The surface that the nanobody covered on its target, a DUF1653 domain-containing protein from the Bacillus cereus group, was made up mainly of strands and loops, with a short stretch of helix. It mixed aromatic and aliphatic side chains with polar and charged ones. None of the binders described here was made or assayed, and all structures and binding effects were computed.

Target sequence: MKYFDMYKHHKGGEYLYFGISIPLQDDEINFTLHGSGLSKVGVAKHEETLETVELYDYFGLQRSGGAGLIFTDTKIPLVIYQSTEDEGEENIWARPVDKFFGPTVLQNGKIGPRFTLKK

Starting nanobody: QVQLQESGGGLVQAGGSLRLSCAASGRFSSNYIVGWFRKAPGKEREFVAAINWSSGSTYYADSVKGRFAFSRDNAKNTVYLQMNSLKPEDTAVYYCVARERVTSILRFLENKFYWGQGTQVTVSS

Modelled complex:
């Protein structure tokens, strides 16, 4: 049963992709006007800073159908993901979208994708 | 497991009132949030109102604040949405929605909203 896309890191690890968070501090989104049930659902670790990123459900902004939208108390959206080798809620990661989908220096010294969708 | 059934929709003149009801077949625990969303043709679904089951706190979208009142009857496991001063812009299918609040991201990602079938509200000018 495949609810999540899988990505391969350029150094060989495989990861479940949980989605891109909606940033609560985004100036174009007025969250105070709805006032509906913001509640903490977990934590992730920011891959660059190693700081804890709190993950939220925000009932009034959820969509019908599909997986629930993840919210973070950040100014930018983050990719939320976890190694396929981890169990439970161990080592859930958060990474800026442009760093997840952007290029890196590969092991052969050339520029290429940091993460590649696995089929 | 909760099944939701809305009732109370219909046709009403602008300025009129309706009361929607949503009866649940299962019991809400203290960790549920229950609310109303609406969908009008050509628009995305939008939040209308919600209640935190444990605290009884209610929340409203700005577009309905002061006109709509959300309440519950714990004994009947039923929530109500009193809609006053109705406008043509309130015309939509109204859905009762419930979800258990969880503190686990994996359970959150696997959890689905319980949605009713919807009840049509039509406000004529």
């Amino acid at each position: 049963m495949k609810y999540f896309d899988m990505y391969k890191h350029h150094k060989g690890g495989e990861y479940l992709y949980f989605g891109i968070s909606i940033p609560l501090q985004d100036d174009e989104i007025n969250f105070t006007l709805h006032g509906s049930g913001l509640s903490k659902v977990g934590v992730a670790k920011h891959e660059e800073t190693l700081e804890t990123v709190e993950l939220y459900d925000y009932f009034g902004l959820q969509r019908s159908g599909g997986a629930g939208l993840i919210f973070t108390d950040t100014k930018i959206p983050l990719v939320i993901y976890q190694s396929t080798e981890d169990e439970g809620e161990e080592n859930i990661w958060a990474r800026p979208v442009d760093k997840f989908f952007g290029p890196t220096v590969l092991q052969n010294g050339k520029i290429g994708p940091r993460f590649t969708l696995k089929k | 497991q909760v099944q939701l059934q809305e009732s109370g929709g219909g046709l009403v003149q602008a300025g009129g009132s309706l009361r929607l009801s949503c009866a649940a077949s299962g019991r809400f625990s203290s960790n549920y949030i229950v609310g109303w969303f609406r969908k009008a043709p050509g628009k995305e679904r939008e939040f209308v109102a919600a209640i935190n089951w444990s605290s009884g706190s209610t929340y409203y979208a700005d577009s309905v604040k002061g006109r709509f009142a959300f309440s519950r009857d714990n004994a009947k496991n039923t929530v109500y949405l009193q809609m006053n001063s109705l406008k043509p812009e309130d015309t939509a299918v109204y859905y009762c929605v419930a979800r258990e609040r969880v503190t686990s991201i994996l359970r959150f990602l696997e959890n689905k909203f319980y949605w009713g079938q919807g009840t049509q509200v039509t406000v004529s000018s």

Residues were numbered sequentially along each chain, not by an antibody scheme, and all mutations were in the binder. In the starting model, CDR1, CDR2, CDR3 and the framework converged on target Phe59. CDR3 also formed a salt bridge with target Asp57 and covered a hydrophobic patch around target Phe18 and Ile70.

## Step 1

The set p.Arg99Lys + p.Ser104Gly + p.Leu106Arg outperformed the starting design in predicted binding and was carried forward. In CDR3, Lys99 kept the salt bridge to target Asp57, while Gly104 kept the backbone hydrogen bond to target Val41 but lost serine's bond to target Glu89. Binder Arg106 still lay against target Phe18 and added a hydrogen bond to target Gln82. Arginine's aliphatic stem and polar tip may suit this mixed site, although no single mutation could be credited.

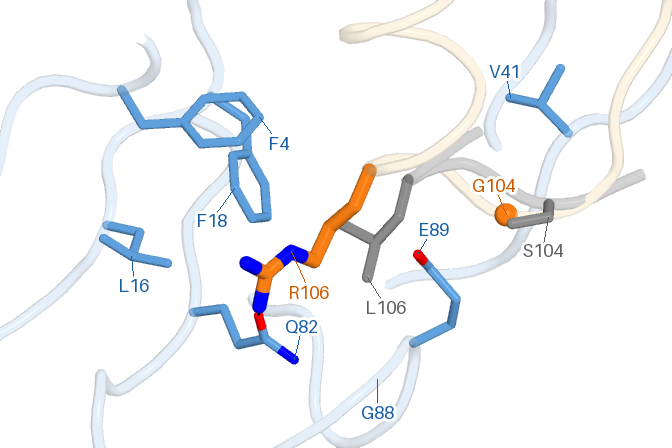
The mutations p.Leu106Arg + p.Ser104Gly, with old side chains in gray, new ones in orange and target residues, including Phe18, Val41, Gln82 and Glu89, in blue. Dashes in these pictures mark polar contacts in a single prediction; the description keeps to bonds found in a majority of the models.

## Step 2

The p.Phe108Leu + p.Phe113Trp variant's predicted binding surpassed that of the best design so far, and both CDR3 mutations were kept. Binder Leu108 stayed on target Val41 and Asp57 and exchanged target Gly68 and Leu69 for Ile70. Binder Trp113 presented a larger ring to target Phe59 and Gln62, possibly a better fit. Elsewhere, binder Tyr59 and Tyr60 engaged target His34, while some framework contacts with target Ser64 disappeared.

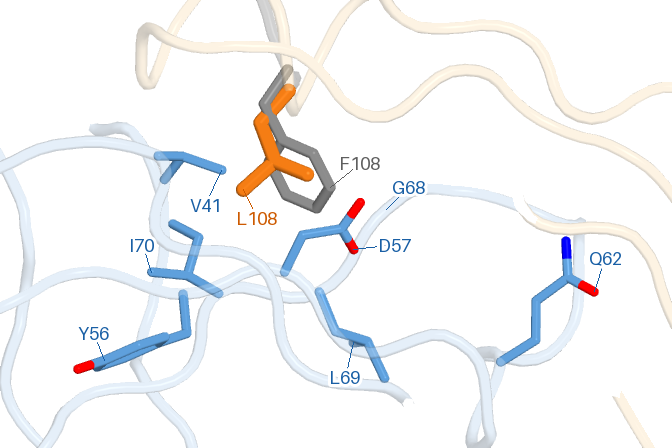
The mutation p.Phe108Leu beside target Val41, Asp57 and Ile70.

## Step 3

For p.Ala50Leu + p.Ile105Asn + p.Glu110Val, the computed verdict was strongly unfavorable, and the set was dropped. The variant could not be placed reliably on the target. Previously, binder Ala50 had touched target Phe59, binder Glu110 had touched target Lys2, and binder Ile105 had nestled among target Phe18, Leu55, Ile70 and Ile92. A polar amide in that hydrophobic cluster was one plausible cost.

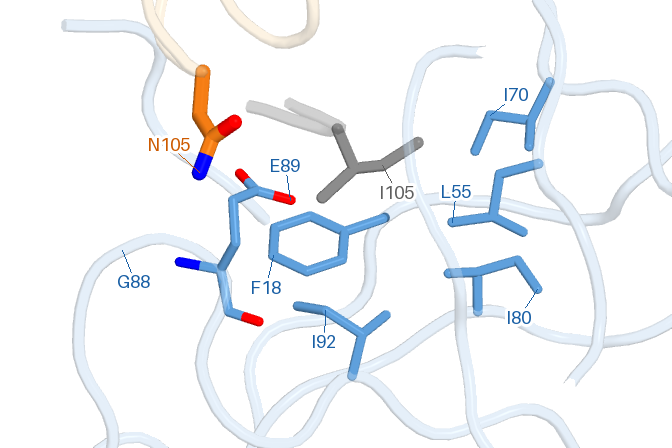
The mutation p.Ile105Asn, laid onto the earlier design's pose, among target Phe18, Leu55, Ile70 and Ile92.

## Step 4

Bearing p.Tyr59Ala + p.Ile105Leu, the nanobody was predicted to bind less strongly than the best design so far. Binder Leu105 reproduced the contacts of isoleucine. In CDR2, however, Tyr59 had covered target His34, Ser36 and Gly37 and hydrogen-bonded to the backbone of target Phe59, whereas alanine only grazed target Ser36. Framework bonds to target His34 and Thr32 also vanished, making the missing tyrosine the likelier cause.

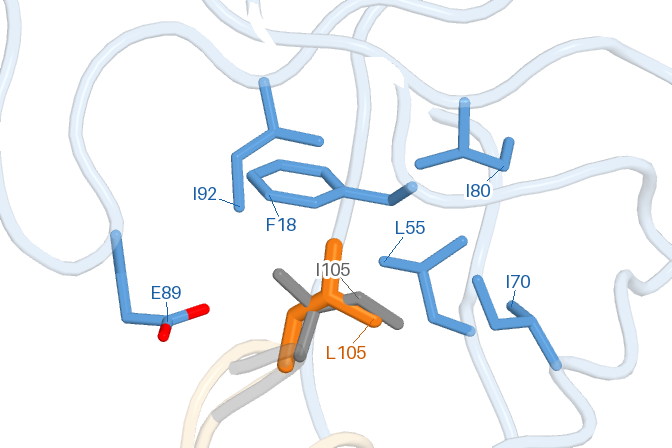
The mutation p.Ile105Leu among target Phe18, Leu55, Ile70 and Ile92.

## Step 5

The set p.Ile33Arg + p.Tyr59Ile + p.Arg106Asn stood far below the best design so far in predicted binding. No dependable binding mode emerged, leaving only the old contacts as clues. The mutations put a charge where CDR1 had met target Phe59, removed the CDR2 ring from target His34, and shortened the CDR3 side chain that had spanned target Phe18 and Gln82. Any of these could have contributed.

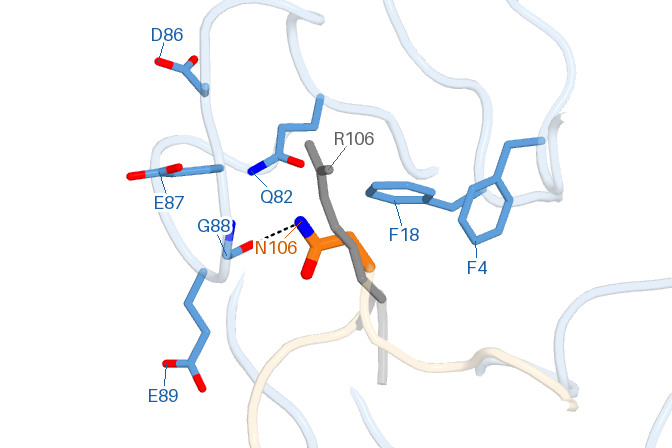
The mutation p.Arg106Asn near target Phe18, Gln82 and Glu89.

## Step 6

The p.Tyr59Trp + p.Val97Pro + p.Leu109Gly variant's modelled binding fell far short of the best design so far, and its position on the target was uncertain. Glycine had no side chain to replace binder Leu109 against target Phe4, Phe18 and Ile70. Proline may have distorted the base of CDR3, where valine had touched target Phe59, and tryptophan lacked the hydroxyl of binder Tyr59.

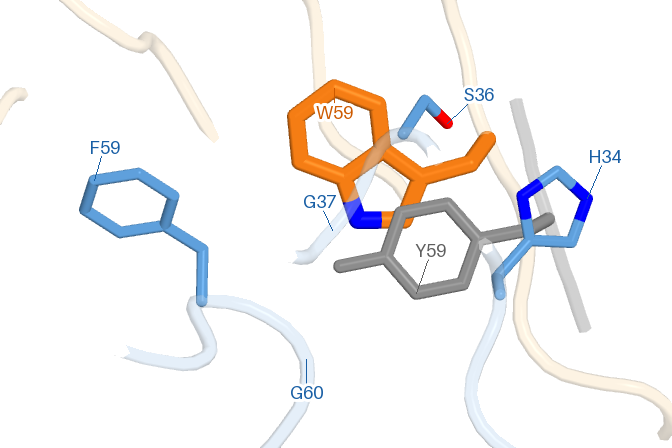
The mutation p.Tyr59Trp beside target His34, Ser36 and Phe59.

## Step 7

For p.Tyr59Arg + p.Arg106Val, the predicted effect on binding was strongly unfavorable. Binder Arg59 still bonded to the backbone of target Phe59 but no longer covered target His34 or Gly37, and nearby framework hydrogen bonds were lost. Binder Val106 touched target Phe4 and Phe18, but its side chain could not bond to target Gln82. The added hydrophobic contact apparently did not compensate.

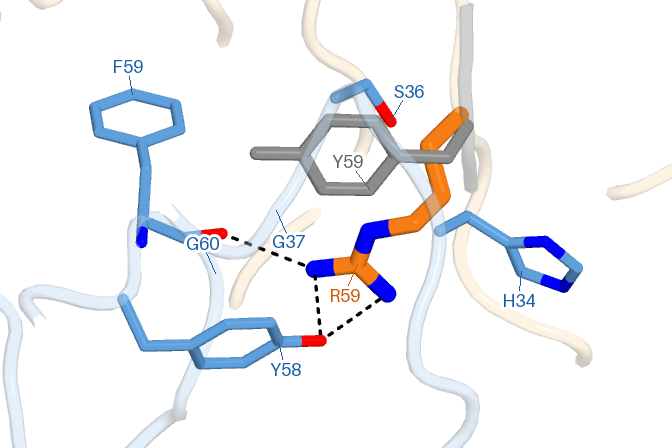
The mutation p.Tyr59Arg beside target His34, Ser36, Gly37 and Phe59.

## Step 8

With p.Lys99Arg + p.Gly104Ser + p.Trp113Tyr, the nanobody was expected to bind much less strongly than the best design so far. Binder Arg99 kept the salt bridge to target Asp57 but left target Phe59, and the backbone bond to target Val41 passed from binder residue 104 to Ile105. Binder Tyr113 retained tryptophan's partners, while binder Tyr59 lost its hydrogen bond. These modest shifts did not fully explain so large a decline.

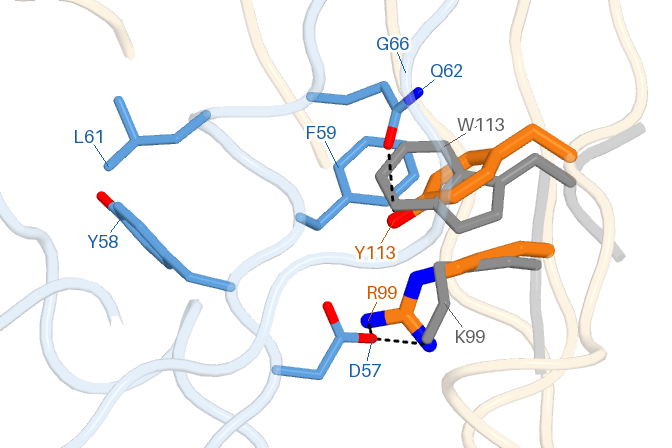
The mutations p.Trp113Tyr + p.Lys99Arg near target Asp57, Phe59 and Gln62.

## Step 9

The set p.Ile33Leu + p.Gly104Ser + p.Trp113Phe greatly underperformed the best design so far in the predictions. Binder Leu33 still met target Phe59, but binder Ser104 again ceded the bond with target Val41 to its neighbor. Binder Phe113 traded target Gln62 for Ser64 and Gly65, and contacts with target His34 and Thr32 were lost. Even conservative mutations, it seemed, could together disturb other parts of the interface.

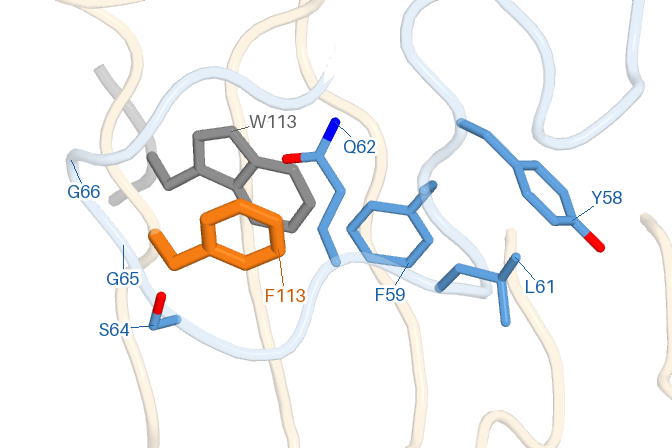
The mutation p.Trp113Phe near target Phe59, Gln62, Ser64 and Gly65.

## Step 10

The p.Tyr59Phe + p.Leu108Phe + p.Leu109Phe variant's computed binding trailed that of the best design so far. Both new CDR3 rings kept the leucines' partners, including target Ile70. Without its hydroxyl, binder residue 59 could no longer bond to the backbone of target Phe59, and it also left target His34. Either this loss or the extra bulk in CDR3 might have been responsible.

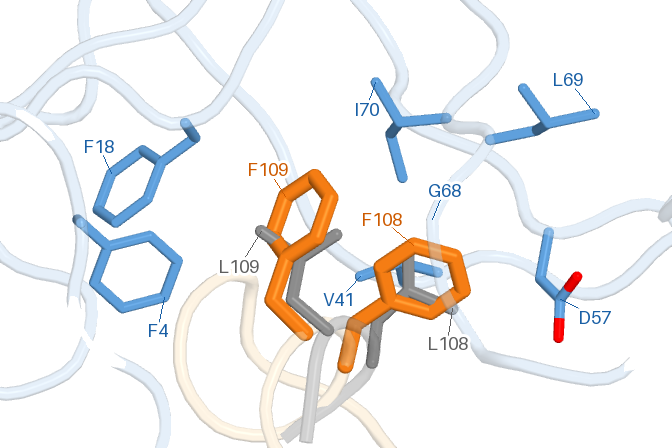
The mutations p.Leu108Phe + p.Leu109Phe against target Phe4, Phe18, Val41 and Ile70.

## Step 11

For p.Lys99Arg + p.Gly104Ser + p.Trp113Phe, the modelled verdict was strongly unfavorable. Each mutation restored a starting residue. Binder Arg99 and Phe113 kept the existing contacts with target Asp57, Phe59 and Gln62, but binder Ser104 rested on target Glu89 instead of bonding to target Val41. Binder Tyr59 and Tyr60 also lost hydrogen bonds. Together with steps 8 and 9, this suggested that glycine's backbone freedom helped CDR3 settle.

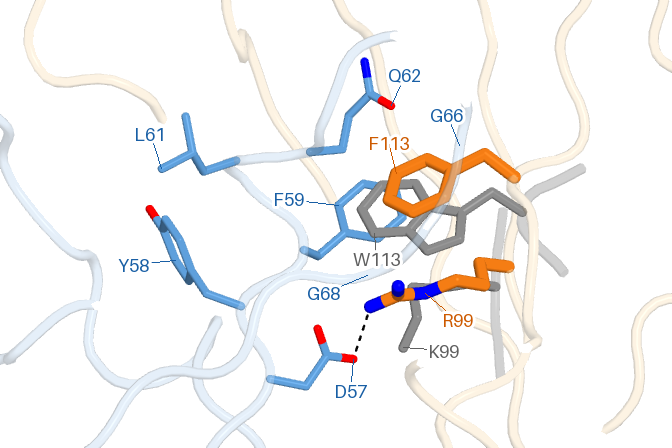
The mutations p.Trp113Phe + p.Lys99Arg near target Asp57, Phe59 and Gln62.

## Step 12

Carrying p.Asn52Thr + p.Arg101Asn + p.Glu110Trp, the nanobody was predicted to bind about as strongly as the best design so far, which it did not replace. Binder residue 52 made no lasting contact in either form, and binder Asn101 touched target Ser39 as arginine had. Binder Trp110 met target Phe4 instead of Lys2. New contacts from binder Arg106 may have offset the hydrogen bonds lost by binder Tyr59 and Asp62.

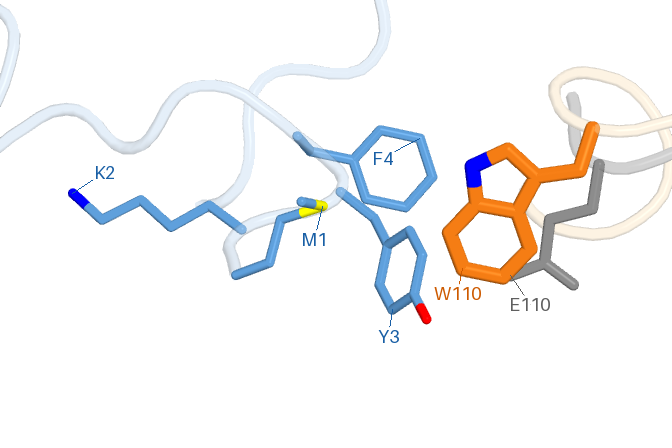
The mutation p.Glu110Trp beside target Lys2 and Phe4.

## Step 13

The pair p.Lys99Arg + p.Leu109His ranked far below the best design so far in predicted binding. Binder Arg99 preserved lysine's contacts, but binder His109 abandoned target Phe4, Phe18, Gly68 and Ile70 and touched only target Tyr3. The polar imidazole was probably ill suited to this hydrophobic patch, and new hydrogen bonds elsewhere in CDR3 did not make up the difference.

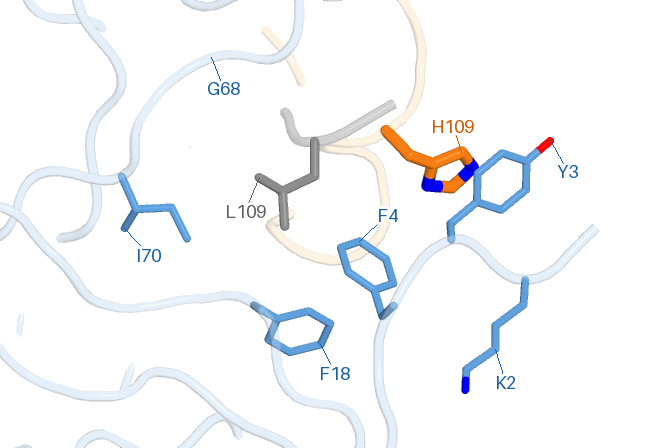
The mutation p.Leu109His with target Tyr3, Phe4, Phe18 and Ile70.

## Step 14

The p.Lys99Arg + p.Lys112Glu + p.Trp113Phe variant's expected binding was weaker than that of the best design so far. The salt bridge to target Asp57 survived, and binder residue 112 had no stable partner before or after. Binder Phe113 kept target Phe59 but lost target Gln62, and binder Tyr59 and Asp62 lost hydrogen bonds. The decline was smaller than in step 11, which could reflect either the binder's retained Gly104 or its new Glu112.

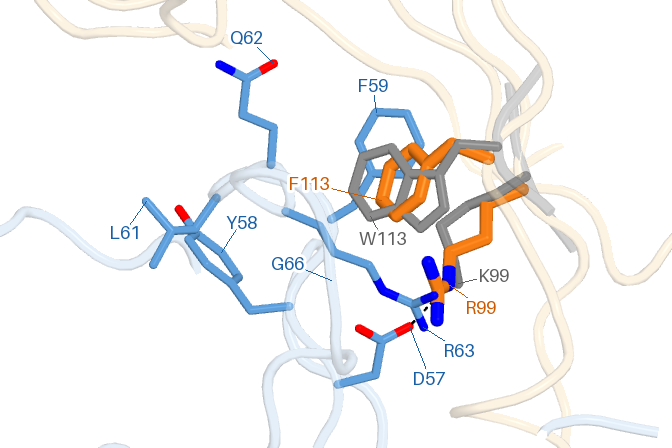
The mutations p.Trp113Phe + p.Lys99Arg with target Asp57, Phe59, Gln62 and Arg63.

## Step 15

For p.Ser57Lys + p.Leu108Phe + p.Leu109Val, the binding prediction was strongly unfavorable, and no trustworthy complex was obtained. Ser57 in CDR2 had only brushed target Ser36, whereas the two CDR3 leucines had together covered target Phe4, Phe18, Val41 and Ile70. Their replacements were also hydrophobic, so shape may have mattered here, although the added lysine could not be ruled out.

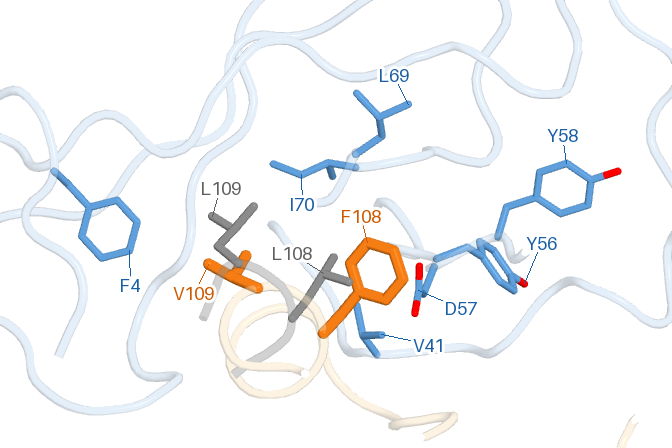
The mutations p.Leu108Phe + p.Leu109Val, laid onto the earlier design's pose, near target Phe4, Val41 and Ile70.

## Step 16

Bearing p.Ala50Arg + p.Val102Phe + p.Trp113Ile, the nanobody was computed to bind much more weakly than the best design so far. It shifted on the target, with Arg50 in CDR2 hydrogen-bonding to target Ser36 and Ser39. Binder Ile113 lost target Phe59, binder Phe102 found no consistent partner, and binder Tyr59 left target His34 and Gly37. The new polar contacts apparently could not replace the earlier packing.

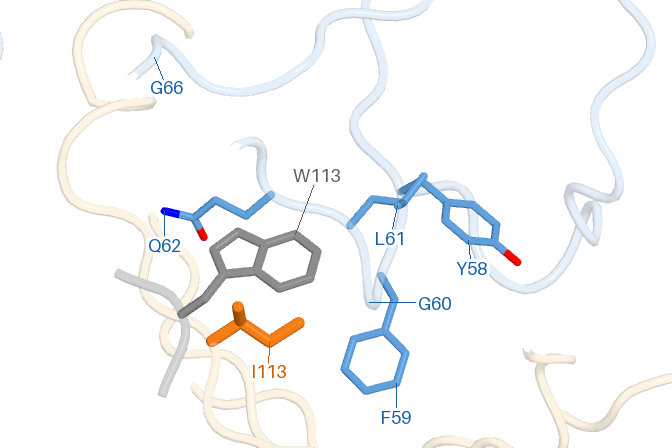
The mutation p.Trp113Ile near target Phe59, Gly60 and Gln62.

## Step 17

The set p.Ile33Asn + p.Glu110Ser + p.Lys112Glu outperformed the best design so far in predicted binding and was kept. Asn33 in CDR1 touched target Phe59 as isoleucine had, binder Ser110 made lighter contact with target Lys2, and binder residue 112 still lacked a steady partner. Binder Phe47 lost target Phe59, and binder Leu108 lost target Ile70. The contacts did not explain the gain.

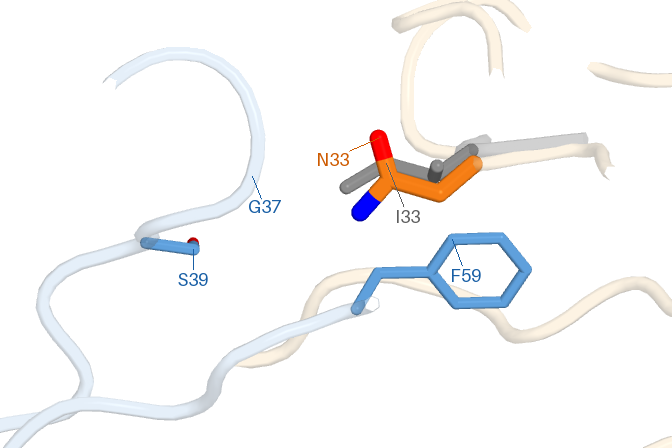
The mutation p.Ile33Asn beside target Gly37, Ser39 and Phe59.

## What the predictions favored

The best design overall combined the mutations of steps 1, 2 and 17. Its interface was modelled with confidence, and its predicted binding was far better than that of the starting nanobody.

Final nanobody: QVQLQESGGGLVQAGGSLRLSCAASGRFSSNYNVGWFRKAPGKEREFVAAINWSSGSTYYADSVKGRFAFSRDNAKNTVYLQMNSLKPEDTAVYYCVAKERVTGIRRLLSNEWYWGQGTQVTVSS

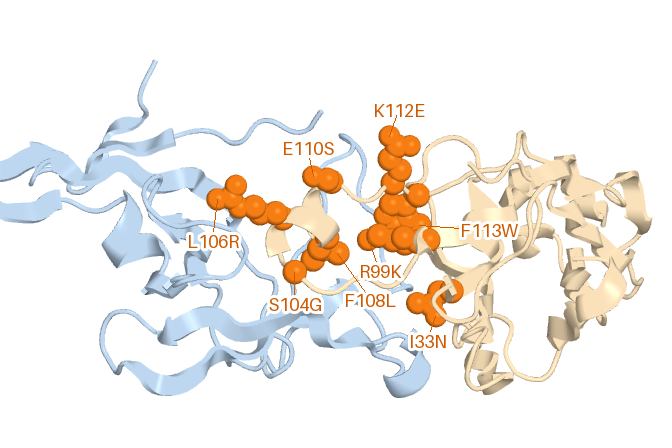
The whole final complex, with the target in pale blue, the binder in pale orange and the side chains that differ from the start as orange spheres.

Because mutations always came in groups, preferences at single positions remained inferences. Over the target's hydrophobic patch around Phe18 and Ile70, and at its Val41, the predictions favored aliphatic side chains on the binder: Ile105, Leu108 and Leu109. These were accompanied by a flexible Gly104, whose backbone bonded to target Val41, and a long, polar-tipped Arg106 that reached target Gln82.

Around target Phe59, the favored binder had a small Ala50, a hydrophobic Val97, a broad aromatic Trp113 and a positive Lys99 paired with target Asp57. Binder Tyr59 supplied both a ring for target His34 and a hydroxyl for the backbone of target Phe59, and every set that replaced it fared worse. Binder positions 52, 101, 110 and 112 appeared more tolerant.

The predictions argued against polar residues at binder positions 105 and 109, bulk at 50, phenylalanine at 108, serine at 104 and smaller side chains at 113. They favored preserving the packing on target Phe59 and the hydrophobic patch over gaining hydrogen bonds at its expense.